Side-chain replacements in a minibinder against GldH

The target was the gliding motility lipoprotein GldH from Flavobacterium.

Target sequence: MNIKFLPFVLLALLLQACQNETVIRESYDFPENHQWLKSDKKTFSLTVKEAGNYNGFLNGSFVYGSQFPKLPLHFSIAKNEVLENQSVDFNIKNDKGEEVGDCTGDVCDVKQSLFTQKHFEPGTYTFTFENTFEFPYFPNIIALGVSLEKEK

Starting minibinder sequence: QNSSENVELEVTGVTFIDEDGNILYILPVAIKDKKTGKIPKEAYVYDKDLKNLAEKAREMVEELKPYLKSEENAERAYEMMLEAIKEMEQ

The two are predicted to dock like this:
Amino acid sequence: MNIKFLPFVLLALLLQACQNETVIRESYDFPENHQWLKSDKKTFSLTVKEAGNYNGFLNGSFVYGSQFPKLPLHFSIAKNEVLENQSVDFNIKNDKGEEVGDCTGDVCDVKQSLFTQKHFEPGTYTFTFENTFEFPYFPNIIALGVSLEKEK
Amino acid sequence: QNSSENVELEVTGVTFIDEDGNILYILPVAIKDKKTGKIPKEAYVYDKDLKNLAEKAREMVEELKPYLKSEENAERAYEMMLEAIKEMEQ
């Protein structure tokens, strides 16, 4: 390796280290029809290795121009028993009809807060999402995911 | 000032096929307030039968009247719903 490039490599590693928070994530890519059936609960296993406070996020990818501005969900968190159980709207468009996510071409990526500063002990947690959309399936969904980011 | 110019209407047709192959026809309706640029009301009119859907569309327009702000807008909303139904028949 040429010594002239060493400072650049060191800087890149430092940037990664400074931006490397403890992040736990799982995702599911929908089949080619991009449909989420109401009967098809999505379950994710997330393993927490360090006790602490975490911020939780819904992640999703949608086809641009959804005719439905919100995806209503019921979500739960369980380990040995149900720890969290509530309804939430995954917002695809805002109250002006504008896309909320980062759109590149025909794909919009959305990251929405589920909770903040929730304490987790080490262990494996089951995150379950139920599609509570009024109609038989939610159309034009490409991916669904969940992530935990450790505070501080 | 014409009150019909205070709202912008969006009506589309969506056809769903459930797990058993049954068809559901849906009319998503959004009513935008042109002054604020916000959508204070969204509604869905739906039925398995397109003839019934047209009748339900008329009933839904009555429920939406507070957001439509005029009879002219109500008639326009109904006409847009009928056009969306015609497109779904094809």

All structures and binding effects described here were predicted by computation rather than measured.

1. The first round combined E19F and Y44T. Binder loop residue E19 had touched target L37 and hydrogen-bonded to S39, while Y44, in the third strand, lay against target F68 and F135. Set against the starting design, the variant was far inferior in predicted binding. It had no reliable pose, possibly because threonine was too small to cover the two target rings, although the loss of E19 may also have mattered.

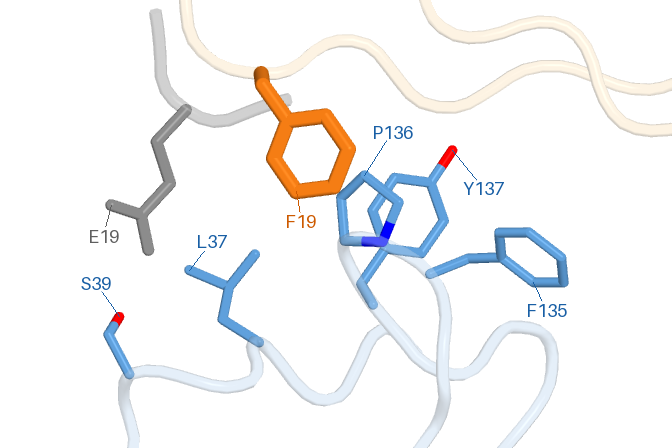
E19F overlaid on the earlier pose near target L37, S39 and F135 to Y137, with the old side chain gray, the new one orange and target residues blue. Throughout, dashed lines are the polar contacts of just the one model drawn; some don't hold up in repeat predictions, and the text doesn't count them.

2. T15W changed a first-strand residue that grazed target Y137, and K38Y a loop lysine that contacted target D95 and K96, forming a salt bridge with the former. The variant was predicted to bind about as well as the current lead, still the starting design, and was not retained. W15 remained marginal and Y38 kept both neighbors, suggesting that the salt bridge was dispensable here.

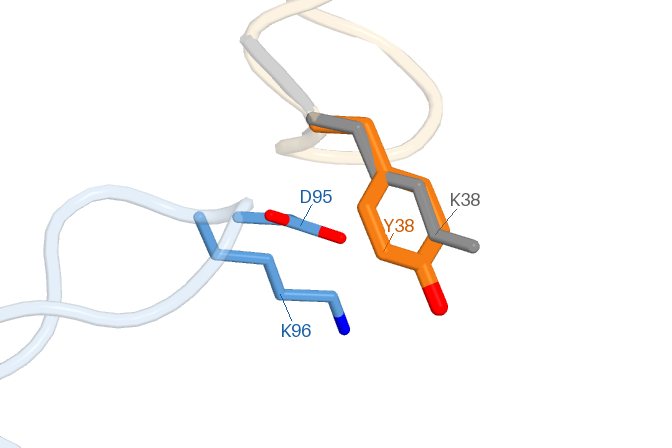
K38Y beside target D95 and K96.

3. K38Y was next paired with G37E, at the adjacent loop glycine, which lightly touched target D95 and K96. Bearing these replacements, the binder was predicted to bind far less strongly. No dependable pose emerged. Since K38Y had been tolerated in round 2, suspicion fell on G37E, which may have restricted the loop or been repelled by target D95.

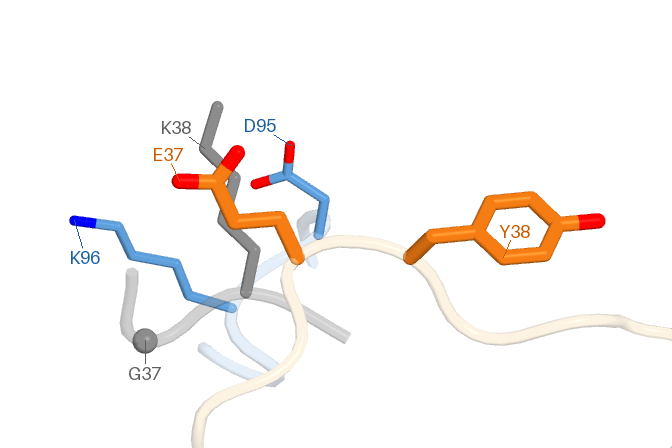
K38Y and G37E overlaid on the earlier pose near target D95 and K96.

4. E19R reversed a charge beside target L37 and S39, while I39M altered a loop residue that rested on target K96 and shared a backbone hydrogen bond with D95. Grafting both onto the current lead greatly loosened its predicted grip. The variant could not be placed with confidence. Methionine retains the same backbone groups, so that hydrogen bond offered no direct explanation, and neither replacement could be singled out.

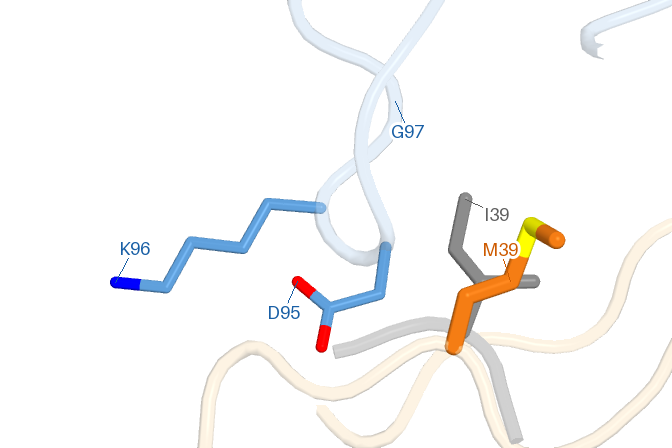
I39M overlaid on the earlier pose near target D95, K96 and G97.

5. K32W replaced a second-strand lysine that brushed target K96, and G37N the glycine near target D95 and K96. The predicted effect was much weaker binding. The pose was again uncertain. Together with round 3, this suggested that the loop needed the conformational freedom of glycine, although the bulky tryptophan could have contributed.

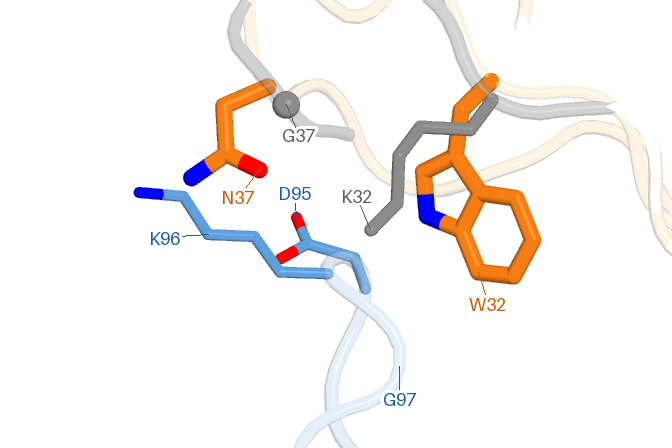
K32W and G37N overlaid on the earlier pose near target D95, K96 and G97.

6. N22E, in the second strand, and K35E, in a loop, changed binder residues with no persistent target contact. The pair made for a better predicted binder, which became the current lead. Neither glutamate engaged the target steadily, so the contacts did not explain the gain. A longer-range effect of the added negative charge was one possibility.

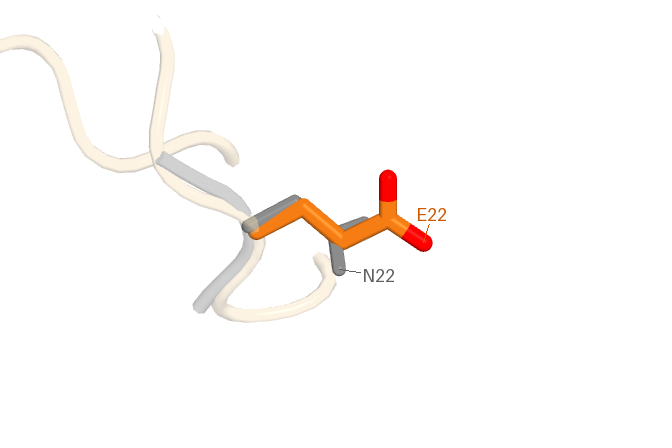
N22E, with no target residue near enough to be drawn.

7. T12G removed a first-strand side chain at a position hydrogen-bonded to target Q67, and K38Y the lysine paired with target D95. Compared with the new lead, the variant's computed binding was far inferior. No credible pose was found. Glycine generally favors strands less than threonine does, so T12G may have destabilized the binding surface.

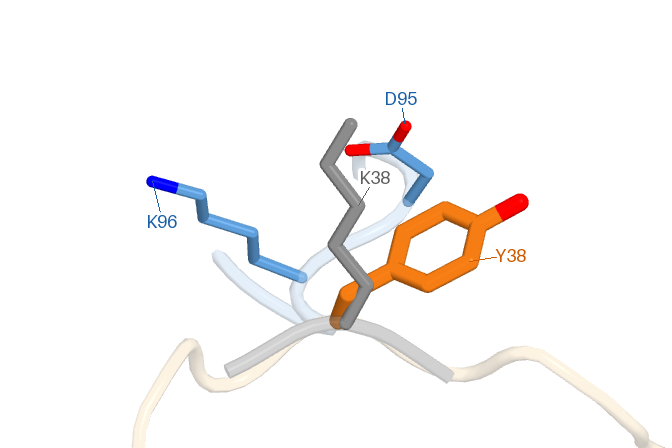
K38Y overlaid on the earlier pose near target D95 and K96.

8. F16M accompanied K38Y in this round. Binder F16, in the first strand, had nestled among target F68, F133, F135, P136, Y137 and P139. The variant was expected to bind less avidly than the current lead. M16 only skimmed target Y137 and Y38 touched only target D95, while binder T15 met target F68 and binder I17 met target F135 and P136. The strand appeared to have shifted, with neighbors compensating incompletely for the ring.

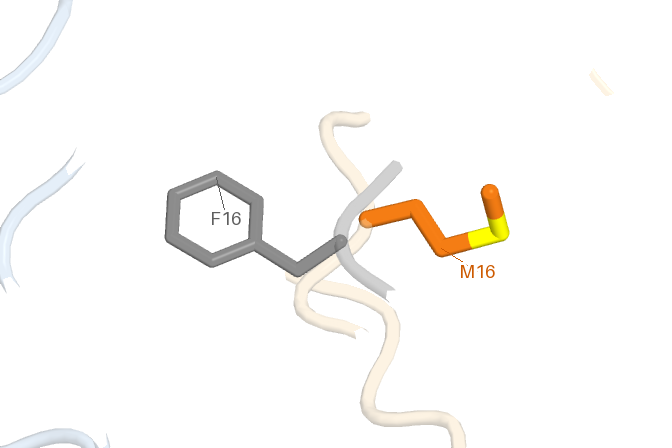
F16M, with the old binder overlaid on the new pose and no target residue near enough to be drawn.

9. T12G, at the contact with target Q67, was combined with K65A, at a first-helix position lacking steady target contact. With these replacements, the binder was predicted to bind much less strongly. Its placement was unresolved. The resemblance to round 7 pointed toward the shared glycine, without isolating it.

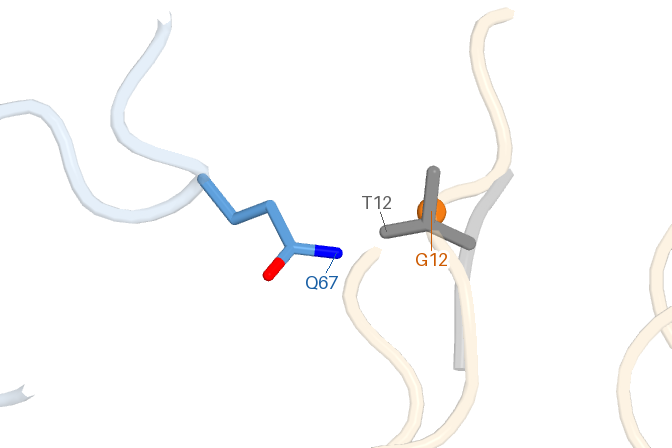
T12G overlaid on the earlier pose near target Q67.

10. F16M and D18F both changed the first strand, where F16 had occupied the target's aromatic and proline patch and D18 had touched target P136. Introducing them loosened the current lead's modelled grip. M16 scarcely reached target Y137, to which F18 made a backbone hydrogen bond. Binder I17 gained target P136 and Y137, and binder E19 gained P136. A ring two positions along apparently could not restore the original packing.

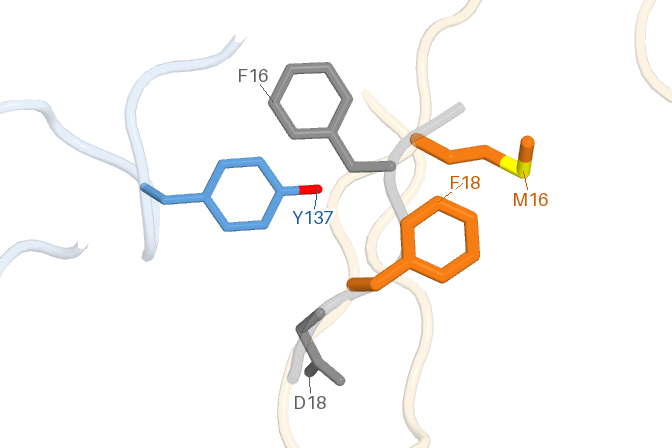
F16M and D18F near target Y137, with the old binder overlaid on the new pose.

11. F16W enlarged the ring in that same patch, and E42W replaced a third-strand residue lying against target P69. The predicted result was weaker binding. W42 kept its contact, but W16 only grazed target Y137. Binder T15 now met target Q67, and binder I17 met target F135 and P136. Tryptophan may have been too large for the site that phenylalanine had filled.

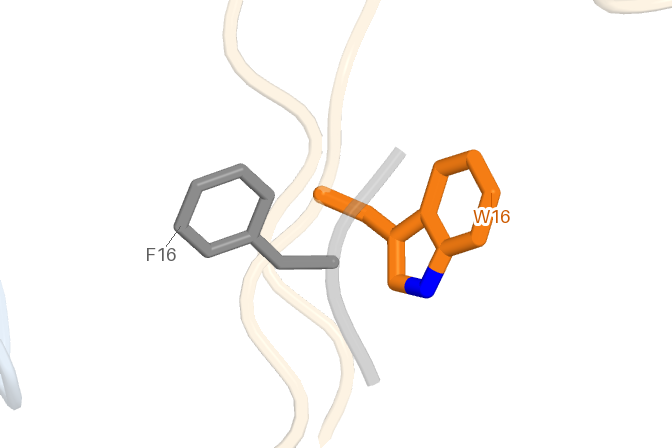
F16W, with the old binder overlaid on the new pose and no target residue near enough to be drawn.

12. F16L put a branched aliphatic residue in place of the ring in the patch, and I39Y changed the loop residue adjoining target D95 and K96. Together they made for a worse predicted binder. Y39 preserved both interactions and added target G97, and binder I17 gained a backbone hydrogen bond to target Y137. L16, however, retained only target Y137 and P139, so lost packing on three target phenylalanines plausibly outweighed the additions.

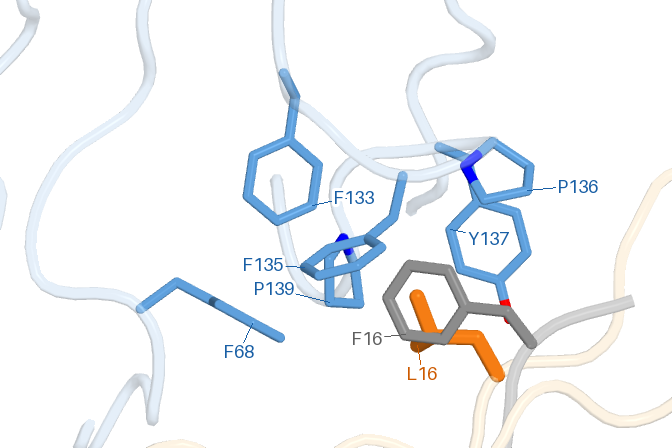
F16L among target F68, F133, F135, P136, Y137 and P139.

13. T12G and F16M together altered the first strand's contacts with target Q67 and the aromatic patch. Set against the current lead, the variant was far inferior in modelled binding. As with every T12G variant, no trustworthy pose resulted, consistent with glycine weakening the strand.

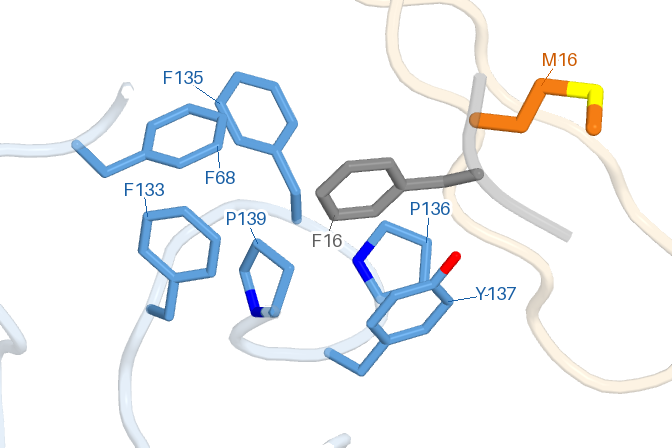
F16M overlaid on the earlier pose among target F68, F133, F135, P136, Y137 and P139.

14. F16M, in the patch, was paired with P28V, at a second-strand proline resting on target F68. The variant was expected to bind far more avidly than the current lead, and took its place. M16 kept all of the ring's partners except target F133, and V28 still touched target F68. Valine suits strands and restores a backbone NH, so it may have helped the sheet hold methionine in place, although P28V was never tested alone. The hydrogen bond from binder T12 to target Q67 disappeared, suggesting that T12G had cost something other than that bond.

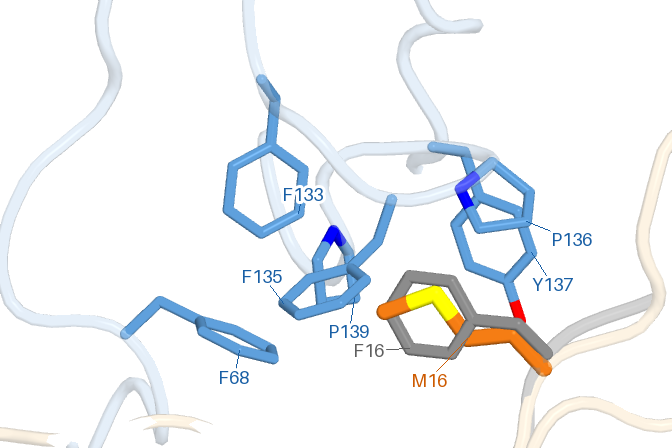
F16M among target F68, F133, F135, P136, Y137 and P139.

15. I26E and K32Y changed the second strand, where I26 lay against target F135 and K32 now hydrogen-bonded to the backbone of target K96. Grafting them onto the current lead greatly loosened its predicted grip. The binder adopted a different pose, with E26 touching and hydrogen-bonding to target Y137 and Y32 making no lasting contact. A charge beside target F135 was probably unfavorable, though the lost lysine bond may have contributed.

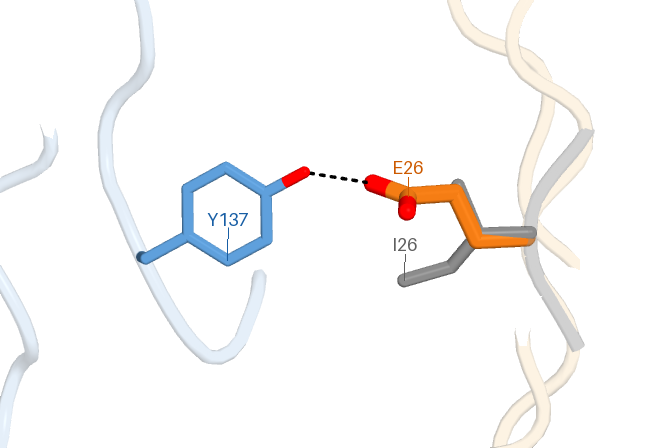
I26E near target Y137, with the old binder overlaid on the new pose.

The best design was that of round 14, carrying F16M, N22E, P28V and K35E. Its interface was modelled with confidence, and it was predicted to bind far better than the starting design.

Final sequence: QNSSENVELEVTGVTMIDEDGEILYILVVAIKDKETGKIPKEAYVYDKDLKNLAEKAREMVEELKPYLKSEENAERAYEMMLEAIKEMEQ

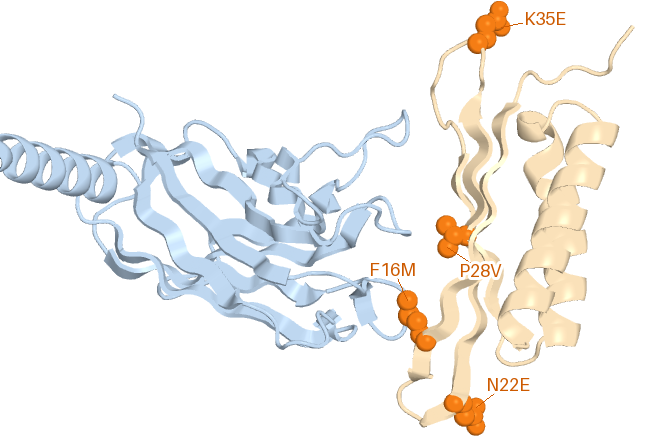
The whole final complex, with the target pale blue, the binder pale orange and side chains differing from the start as orange spheres.

The predictions favored a binder sheet that covered target F68, F135 and their neighbors with hydrophobic side chains: V14, M16, L24, I26 and V28, alongside aromatic Y44 and Y46. Binder position 16 reached most widely across this patch. Methionine was favored there only together with V28, and every other variant lacking the phenylalanine fared worse. At the edges, binder D18 and E42 rested on target P136 and P69, respectively, while binder K32, K38 and I39 held the target's D95 and K96 loop through packing and hydrogen bonds to its backbone. Glutamates at binder positions 22 and 35 were favored as a pair, without steady contact. Although all replacements were tested in pairs, the predictions argued against glycine at binder position 12, replacing G37, a charge at 26, a small residue at 44 and bulky aromatics at 32.